The target was the adhesin Ata autotransporter from Ephemeroptericola cinctiostellae.

Target sequence: MALGANSVADGTSLTNAAYNPGGSIAGATPVGEVSVGSAGAERRITNVAAGSADTDAVNVSQLKALKSSVNTDIKELKGGIAAALALESAPSVAGKFTTYMGVGHYDGQTAIGISGRKTSDNGRWSLSGGVTASQQGKIGARIGFTKVWD

Starting minibinder sequence: DMDLSDAEARELLSMIEEFMDFFRRQLDRLRRALRRGGISRKTRRMIRSMMRAAEVALRILEAMRRRVREQLA

All structures and binding outcomes here were predicted by computation, and none was measured.

## Trial 1: E8D, F23I, M50V

With E8D, F23I and M50V, predicted binding weakened relative to the starting sequence, which remained the working design. On binder helix 1, position 23 lost its contact with target V131, while position 8 still only grazed target W125. On helix 2, M50 had lain against target I112 and A133, but valine reached only I112. The shorter side chains probably covered this hydrophobic surface less well.

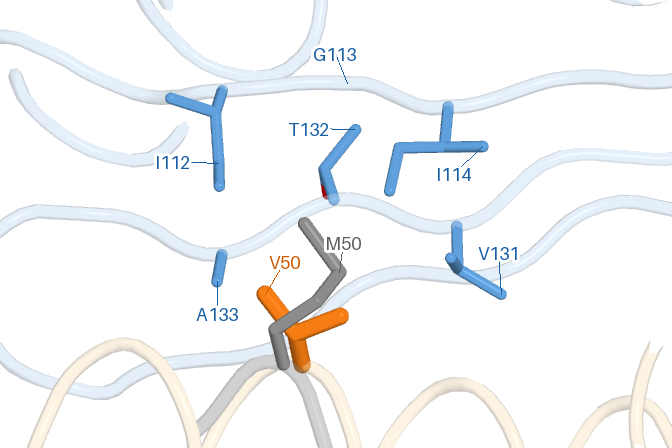
M50V near target I112, V131 and A133, with the old side chain in gray, the new one in orange and target residues in blue. Throughout, dashed lines are the polar contacts of just the one model drawn; only those that persist from model to model count as bonds in the text.

## Trial 2: E11M, E18L

After E11M and E18L, the binder was predicted to hold the target far more loosely than the working design did. On helix 1, E11 had hydrogen-bonded to target W125, and E18 had formed a salt bridge with target K118. The variant could not be placed reliably, but losing both carboxylates was a plausible cause.

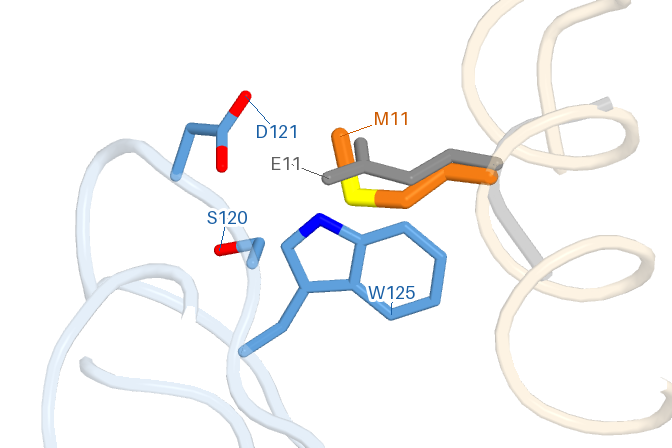
E11M, with the variant laid onto the earlier design's pose, beside target S120, D121 and W125.

## Trial 3: E11K, M46L, V56L

In a word, the prediction for E11K, M46L and V56L was worse. Binder K11 still touched target W125 but lost the hydrogen bond to it and the contact with S120. On helix 2, M46 had spanned target I112, A133, S134 and Q135, whereas leucine kept only I112. Binder L56 settled against target I139 and A141, apparently too little to compensate.

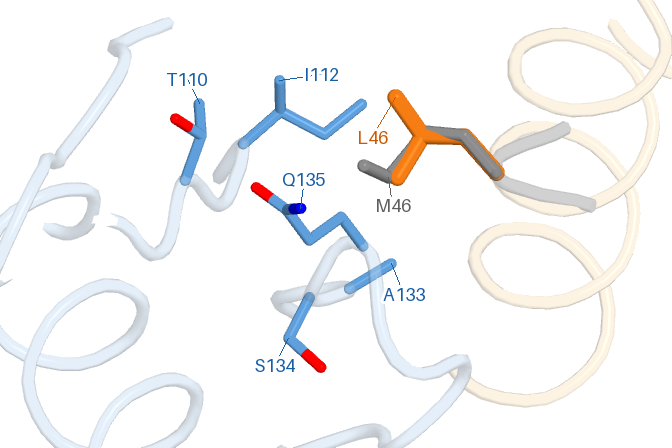
M46L beside target I112, A133, S134 and Q135.

## Trial 4: S49L, M50F

The binder with S49L and M50F was expected to bind less avidly than the working design. On helix 2, S49 had hydrogen-bonded to the backbone of target G137, which leucine merely rested against. Binder F50 kept target I112 but lost A133, as did neighboring binder M46. The added hydrophobic bulk seemed to fit this patch poorly.

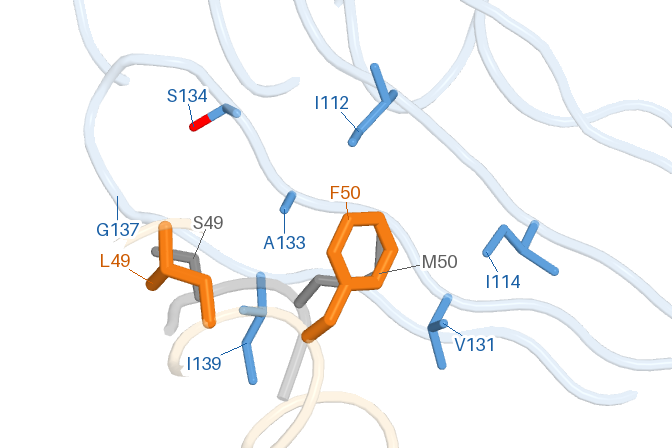
M50F and S49L near target I112, A133 and G137.

## Trial 5: S49Y, I60V

With S49Y and I60V, modelled binding weakened. Binder Y49 stayed against target G137 without the backbone hydrogen bond, and V60, farther along helix 2, only brushed target I143, as isoleucine had. The contacts pointed toward position 49, although neither edit was tested alone.

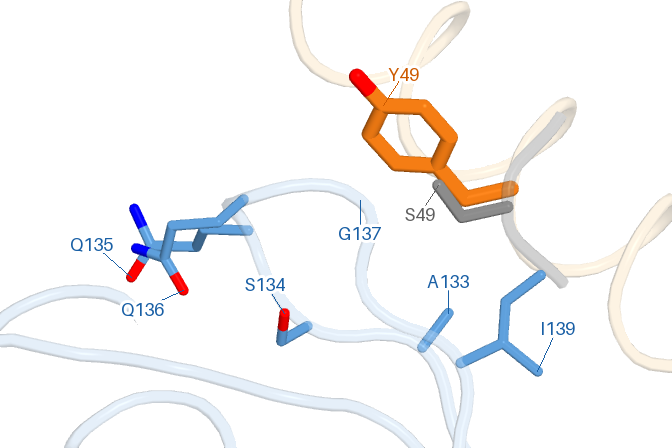
S49Y beside target A133, Q136 and G137.

## Trial 6: Q26M, S49T, M50R

After Q26M, S49T and M50R, the predicted hold on the target was looser than the working design's. Position 26 on helix 1 lost target I114. Binder T49 gained target A133 but gave up the hydrogen bond to G137. Binder R50 kept only target I112, and M46 came away from target I112 and A133. A charged side chain probably suited this nonpolar patch badly.

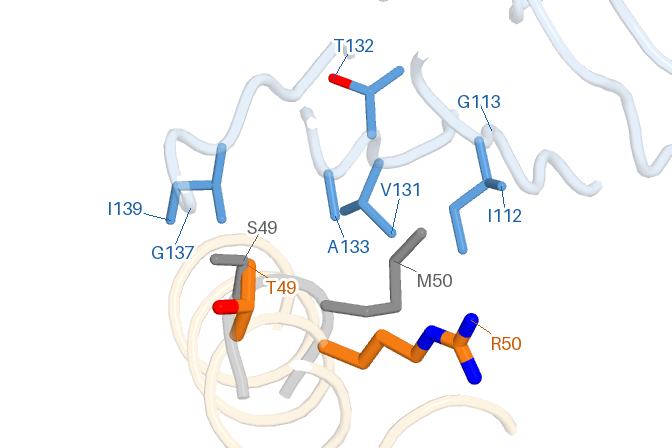
M50R and S49T near target I112, A133 and G137.

## Trial 7: F19Y, R52H

The computed verdict on F19Y and R52H was far worse. On helix 1, F19 had lain across target F97, G116, R117 and L127 through G129. On helix 2, R52 had hydrogen-bonded to the backbone of target G137, which the shorter histidine might not reach. No dependable model of the complex emerged to show what had changed.

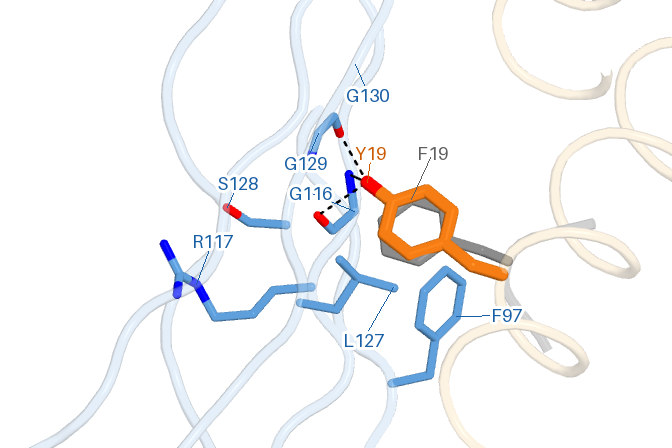
F19Y among target F97, G116, L127 and G129.

## Trial 8: S49I, R52I

The binder carrying S49I and R52I was expected to bind less avidly than the working design. Binder I49 touched target A133 and G137, and I52 met target I139, but both positions lost their hydrogen bonds to the G137 backbone. The new nonpolar contacts apparently did not repay that loss.

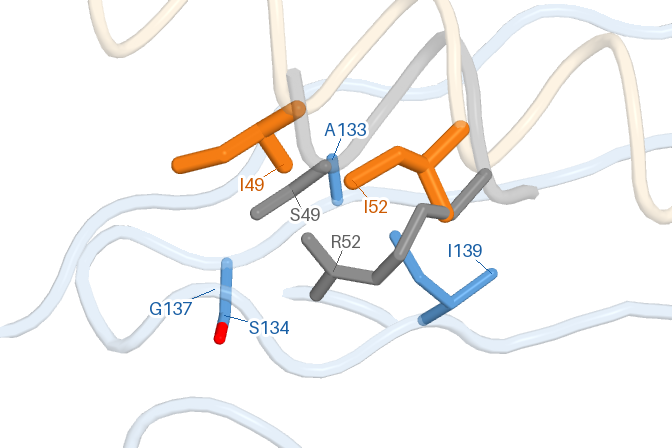
S49I and R52I beside target A133, G137 and I139.

## Trial 9: F19Y, A54N

With F19Y and A54N, predicted binding weakened. Binder Y19 kept most of the phenylalanine's contacts, lost target R117 and added hydrogen bonds to the backbone of target G116 and G129. Position 54 on helix 2 remained at the edge of contact with target V131. The contacts did not readily explain the decline, though burying polar groups can cost more than their hydrogen bonds return.

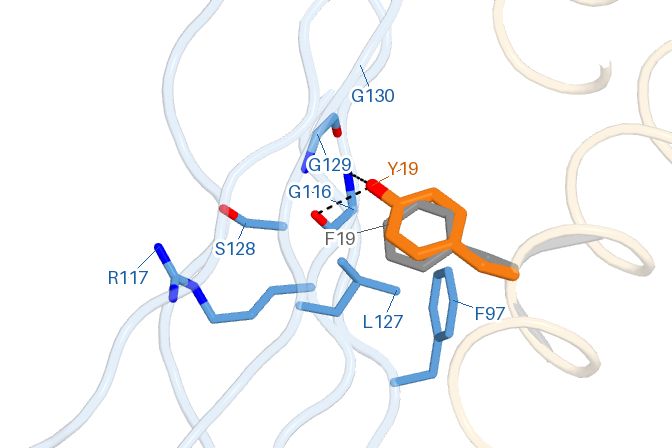
F19Y near target G116, R117 and G129.

## Trial 10: L12Q, A53K

After L12Q and A53K, the binder was predicted to hold on far more loosely than the working design. L12 on helix 1 had rested on target W125, and A53 on helix 2 had sat against target V131 and I139. The variant's placement was uncertain. An amide and a long, charged side chain were probably poor matches for these hydrophobic sites.

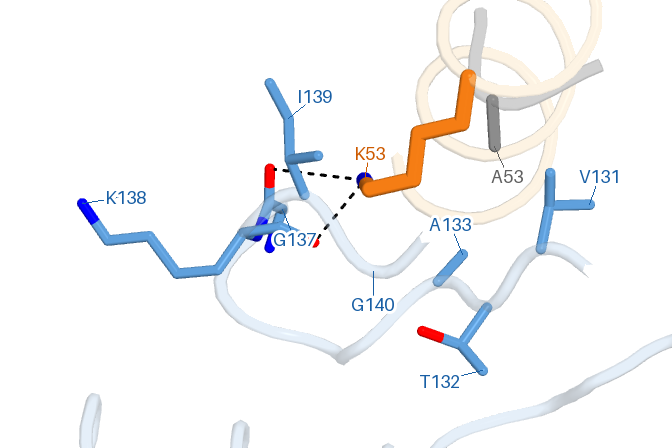
A53K near target V131, A133 and I139.

## Trial 11: E11M, M15W, F22L

In short, E11M, M15W and F22L were predicted to be far worse. All lay on helix 1, where E11 had hydrogen-bonded to target W125, M15 had stretched across target K118, T119 and W125 through L127, and F22 had covered target F97, T99 and I114. Reshaping so much of this face may have spoiled its fit, but no trustworthy pose was available to confirm that.

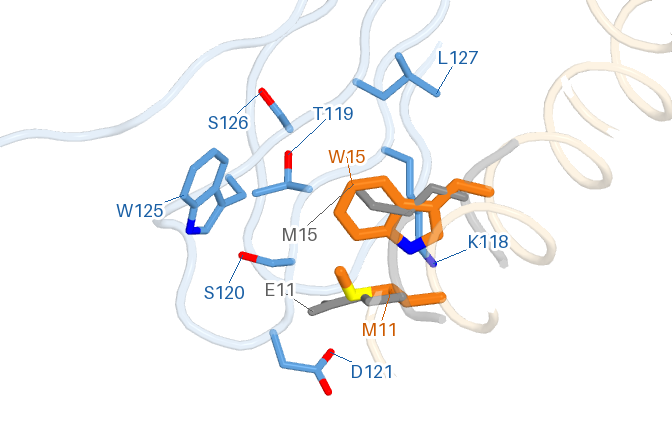
M15W and E11M beside target K118, S120, W125 and L127.

## Trial 12: A57E, I60M

The binder with A57E and I60M was expected to bind far more avidly than the working design, and both edits were carried forward. These helix 2 positions had been marginal, with A57 just reaching target V131 and I60 just reaching target I143. E57 now lay against both of those residues and hydrogen-bonded to the backbone of target G130, while M60 contacted target R142 and I143. Binder M64 also gained target L127.

The longer side chains probably closed a gap between the helix and the target's strands, where glycine leaves the backbone accessible to a polar partner. Neither edit could be credited separately.

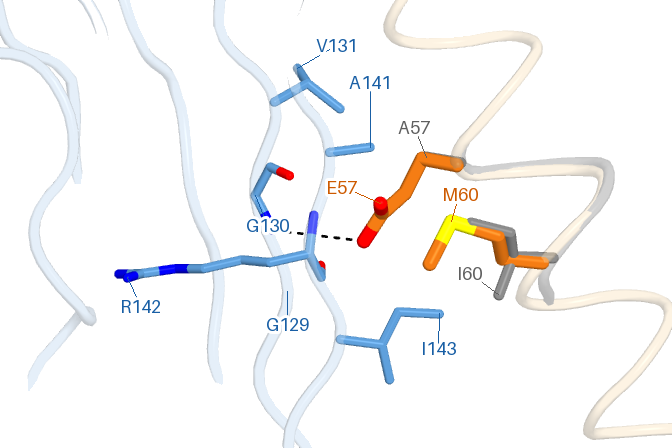
A57E and I60M near target G130, V131, R142 and I143.

## Trial 13: E11Y, L12F

With E11Y and L12F, predicted binding fell below that of the new working design. Binder E11 had by now hydrogen-bonded to the backbone of target D121, close to that residue's negative charge. Tyrosine removed the like-charge pairing and still bonded to D121. Binder F12 added target L127 and F145 to its W125 contact, while binder E8 lost W125. These mostly favorable-looking changes left the result unexplained.

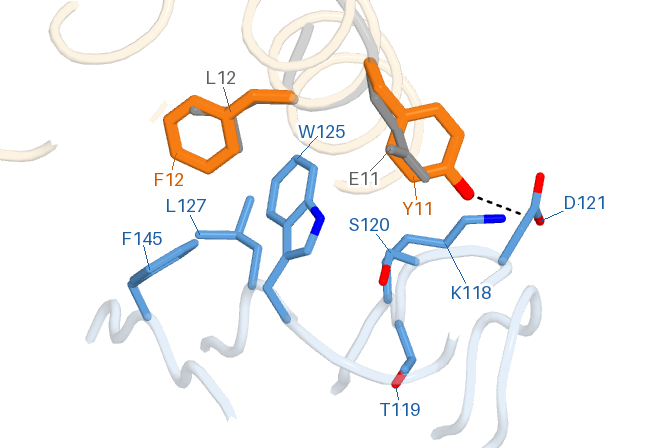
E11Y and L12F beside target D121, W125, L127 and F145.

## Trial 14: F19S, S49G, L61Y

After F19S, S49G and L61Y, the binder was predicted to hold the target more tightly, and it became the working design. Binder S19 gave up the phenylalanine's broad contact. From helix 2, Y61 kept target I143, added L127 and hydrogen-bonded to the G129 backbone, so it may have taken over part of the vacated surface.

Binder G49 only skimmed the target, but S49 had already lost its hydrogen bond to target G137 in the previous working design, so removing it perhaps cost little. Nearby, binder R45 gained a hydrogen bond to the backbone of target Q135 and a contact with Q136. Each edit's share of the gain remained unknown.

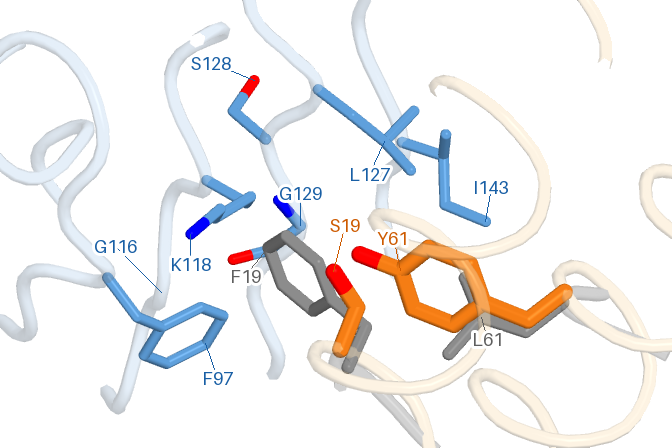
F19S and L61Y near target F97, L127, G129 and I143.

## Trial 15: E18A, F22L, M46A

The prediction for E18A, F22L and M46A came down to two words: far worse. Binder E18 had supplied the salt bridge to target K118, F22 had covered target F97, T99, I114 and S115, and M46 had met target I112, S134 and Q135. The complex could not be modelled with confidence, but trimming all three probably removed support from both helices.

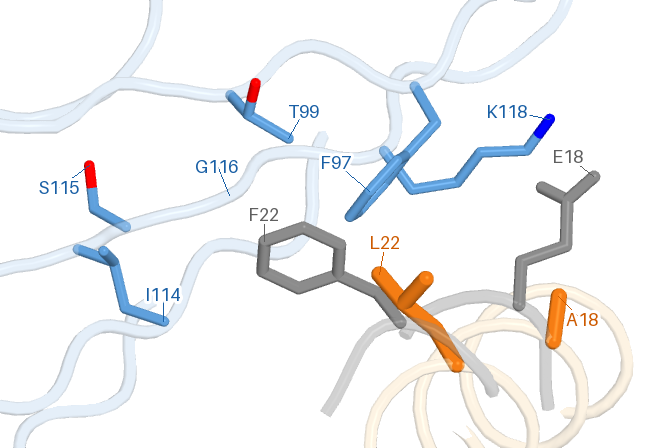
F22L and E18A beside target F97, T99, I114 and K118.

## Trial 16: R45T, M50L

The binder with R45T and M50L was expected to bind about as avidly as the working design, which was kept. On helix 2, T45 lost the hydrogen bond to target Q135 but still touched Q136. Binder L50 lost target I114 while retaining I112, V131, T132 and A133. Valine, phenylalanine and arginine had all lost A133, which might explain why leucine was tolerated, although they had been tried in a different background.

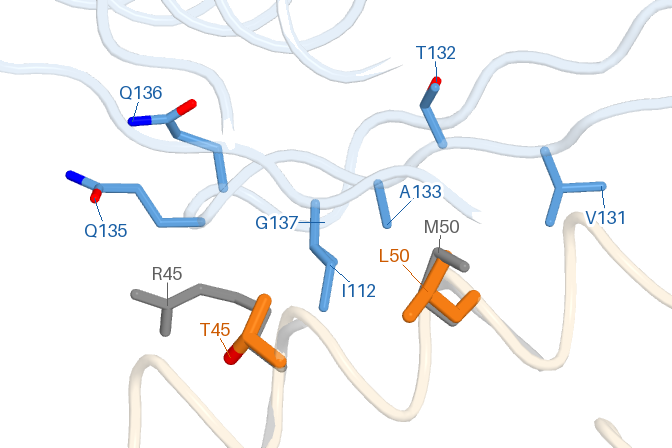
M50L and R45T near target I112, A133, Q135 and Q136.

## Trial 17: R45T, V56I, Q71F

With R45T, V56I and Q71F, predicted binding held about steady, and the edits were not adopted. Binder T45 again lost the bond to the backbone of target Q135, suggesting that it contributed little. Elsewhere on helix 2, position 56 still only grazed target I139 and A141, and position 71 made no lasting contact before or after.

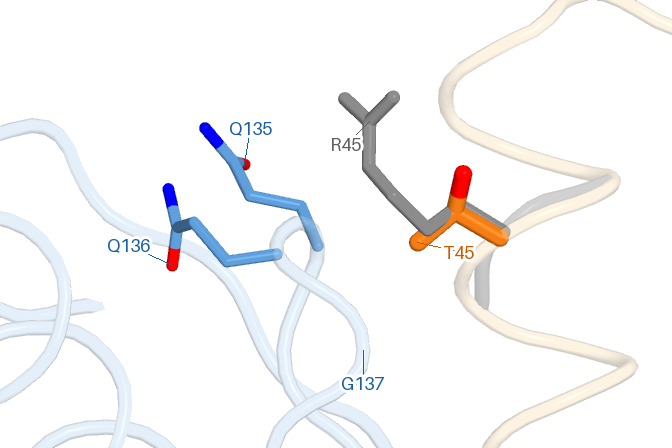
R45T beside target Q135, Q136 and G137.

## Trial 18: S19E, F23R

After S19E and F23R, the modelled hold on the target was far looser than the working design's. Binder E19 lay against target F97 and L127. Binder R23 kept target V131 and hydrogen-bonded to the backbone of I114 and G129, but binder E57 lost a backbone hydrogen bond to target R142, and M60 lost its contact there too. Placing charges against a largely nonpolar surface probably cost more than the new bonds returned.

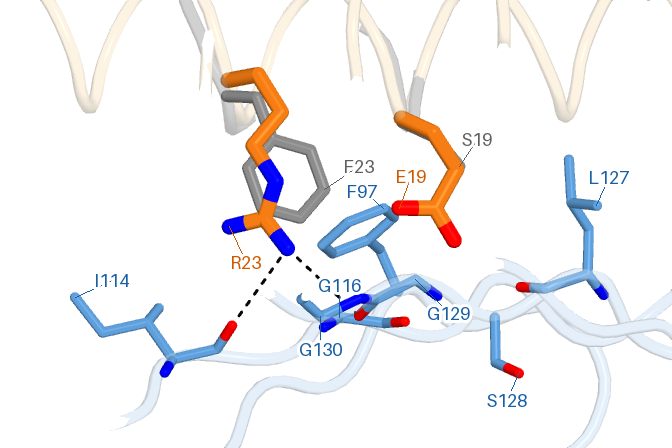
F23R and S19E near target F97, I114, L127 and G129.

## The final design and what the predictions favored

The best design came from trial 14 and carried F19S, S49G, A57E, I60M and L61Y. It was predicted to bind far better than the start, with a confidently modelled interface.

Final sequence: DMDLSDAEARELLSMIEESMDFFRRQLDRLRRALRRGGISRKTRRMIRGMMRAAEVELRMYEAMRRRVREQLA

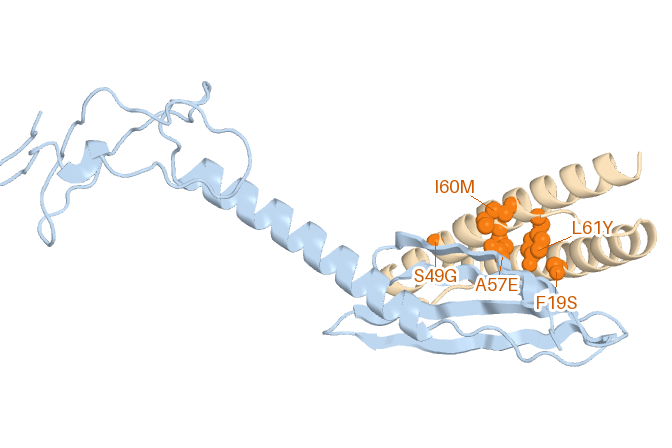
The whole final complex, with the target in pale blue, the binder in pale orange and side chains that differ from the start as orange spheres.

The predictions favored hydrophobic coverage of the target's strands, with polar groups reaching the backbone at particular sites. On binder helix 2, that meant glutamate at 57 for the backbone of target G130 and R142, methionine at 60 for target R142 and I143, and tyrosine at 61 for target L127 and G129, accompanied by serine at 19 on helix 1. The patch around target I112, V131 and A133 suited methionine at binder 46, methionine or leucine at 50, and alanine at 53. Beside target G137, the favored designs had serine or glycine at 49 and arginine at 52.

On helix 1, they kept E11 and L12 at target W125, M15 and E18 at target K118, and the aromatic F22 and F23 over target F97, I114 and V131. Binder positions 45 and 71 tolerated the changes tried.

The predictions disfavored variants with larger residues at binder 49, tyrosine at 19, charges at 19, 23, 50 or 53, loss of the E18 salt bridge, or shorter side chains at 22 and 46. Every trial combined edits, so these preferences remained inferences, and extra contacts or hydrogen bonds alone did not ensure stronger predicted binding.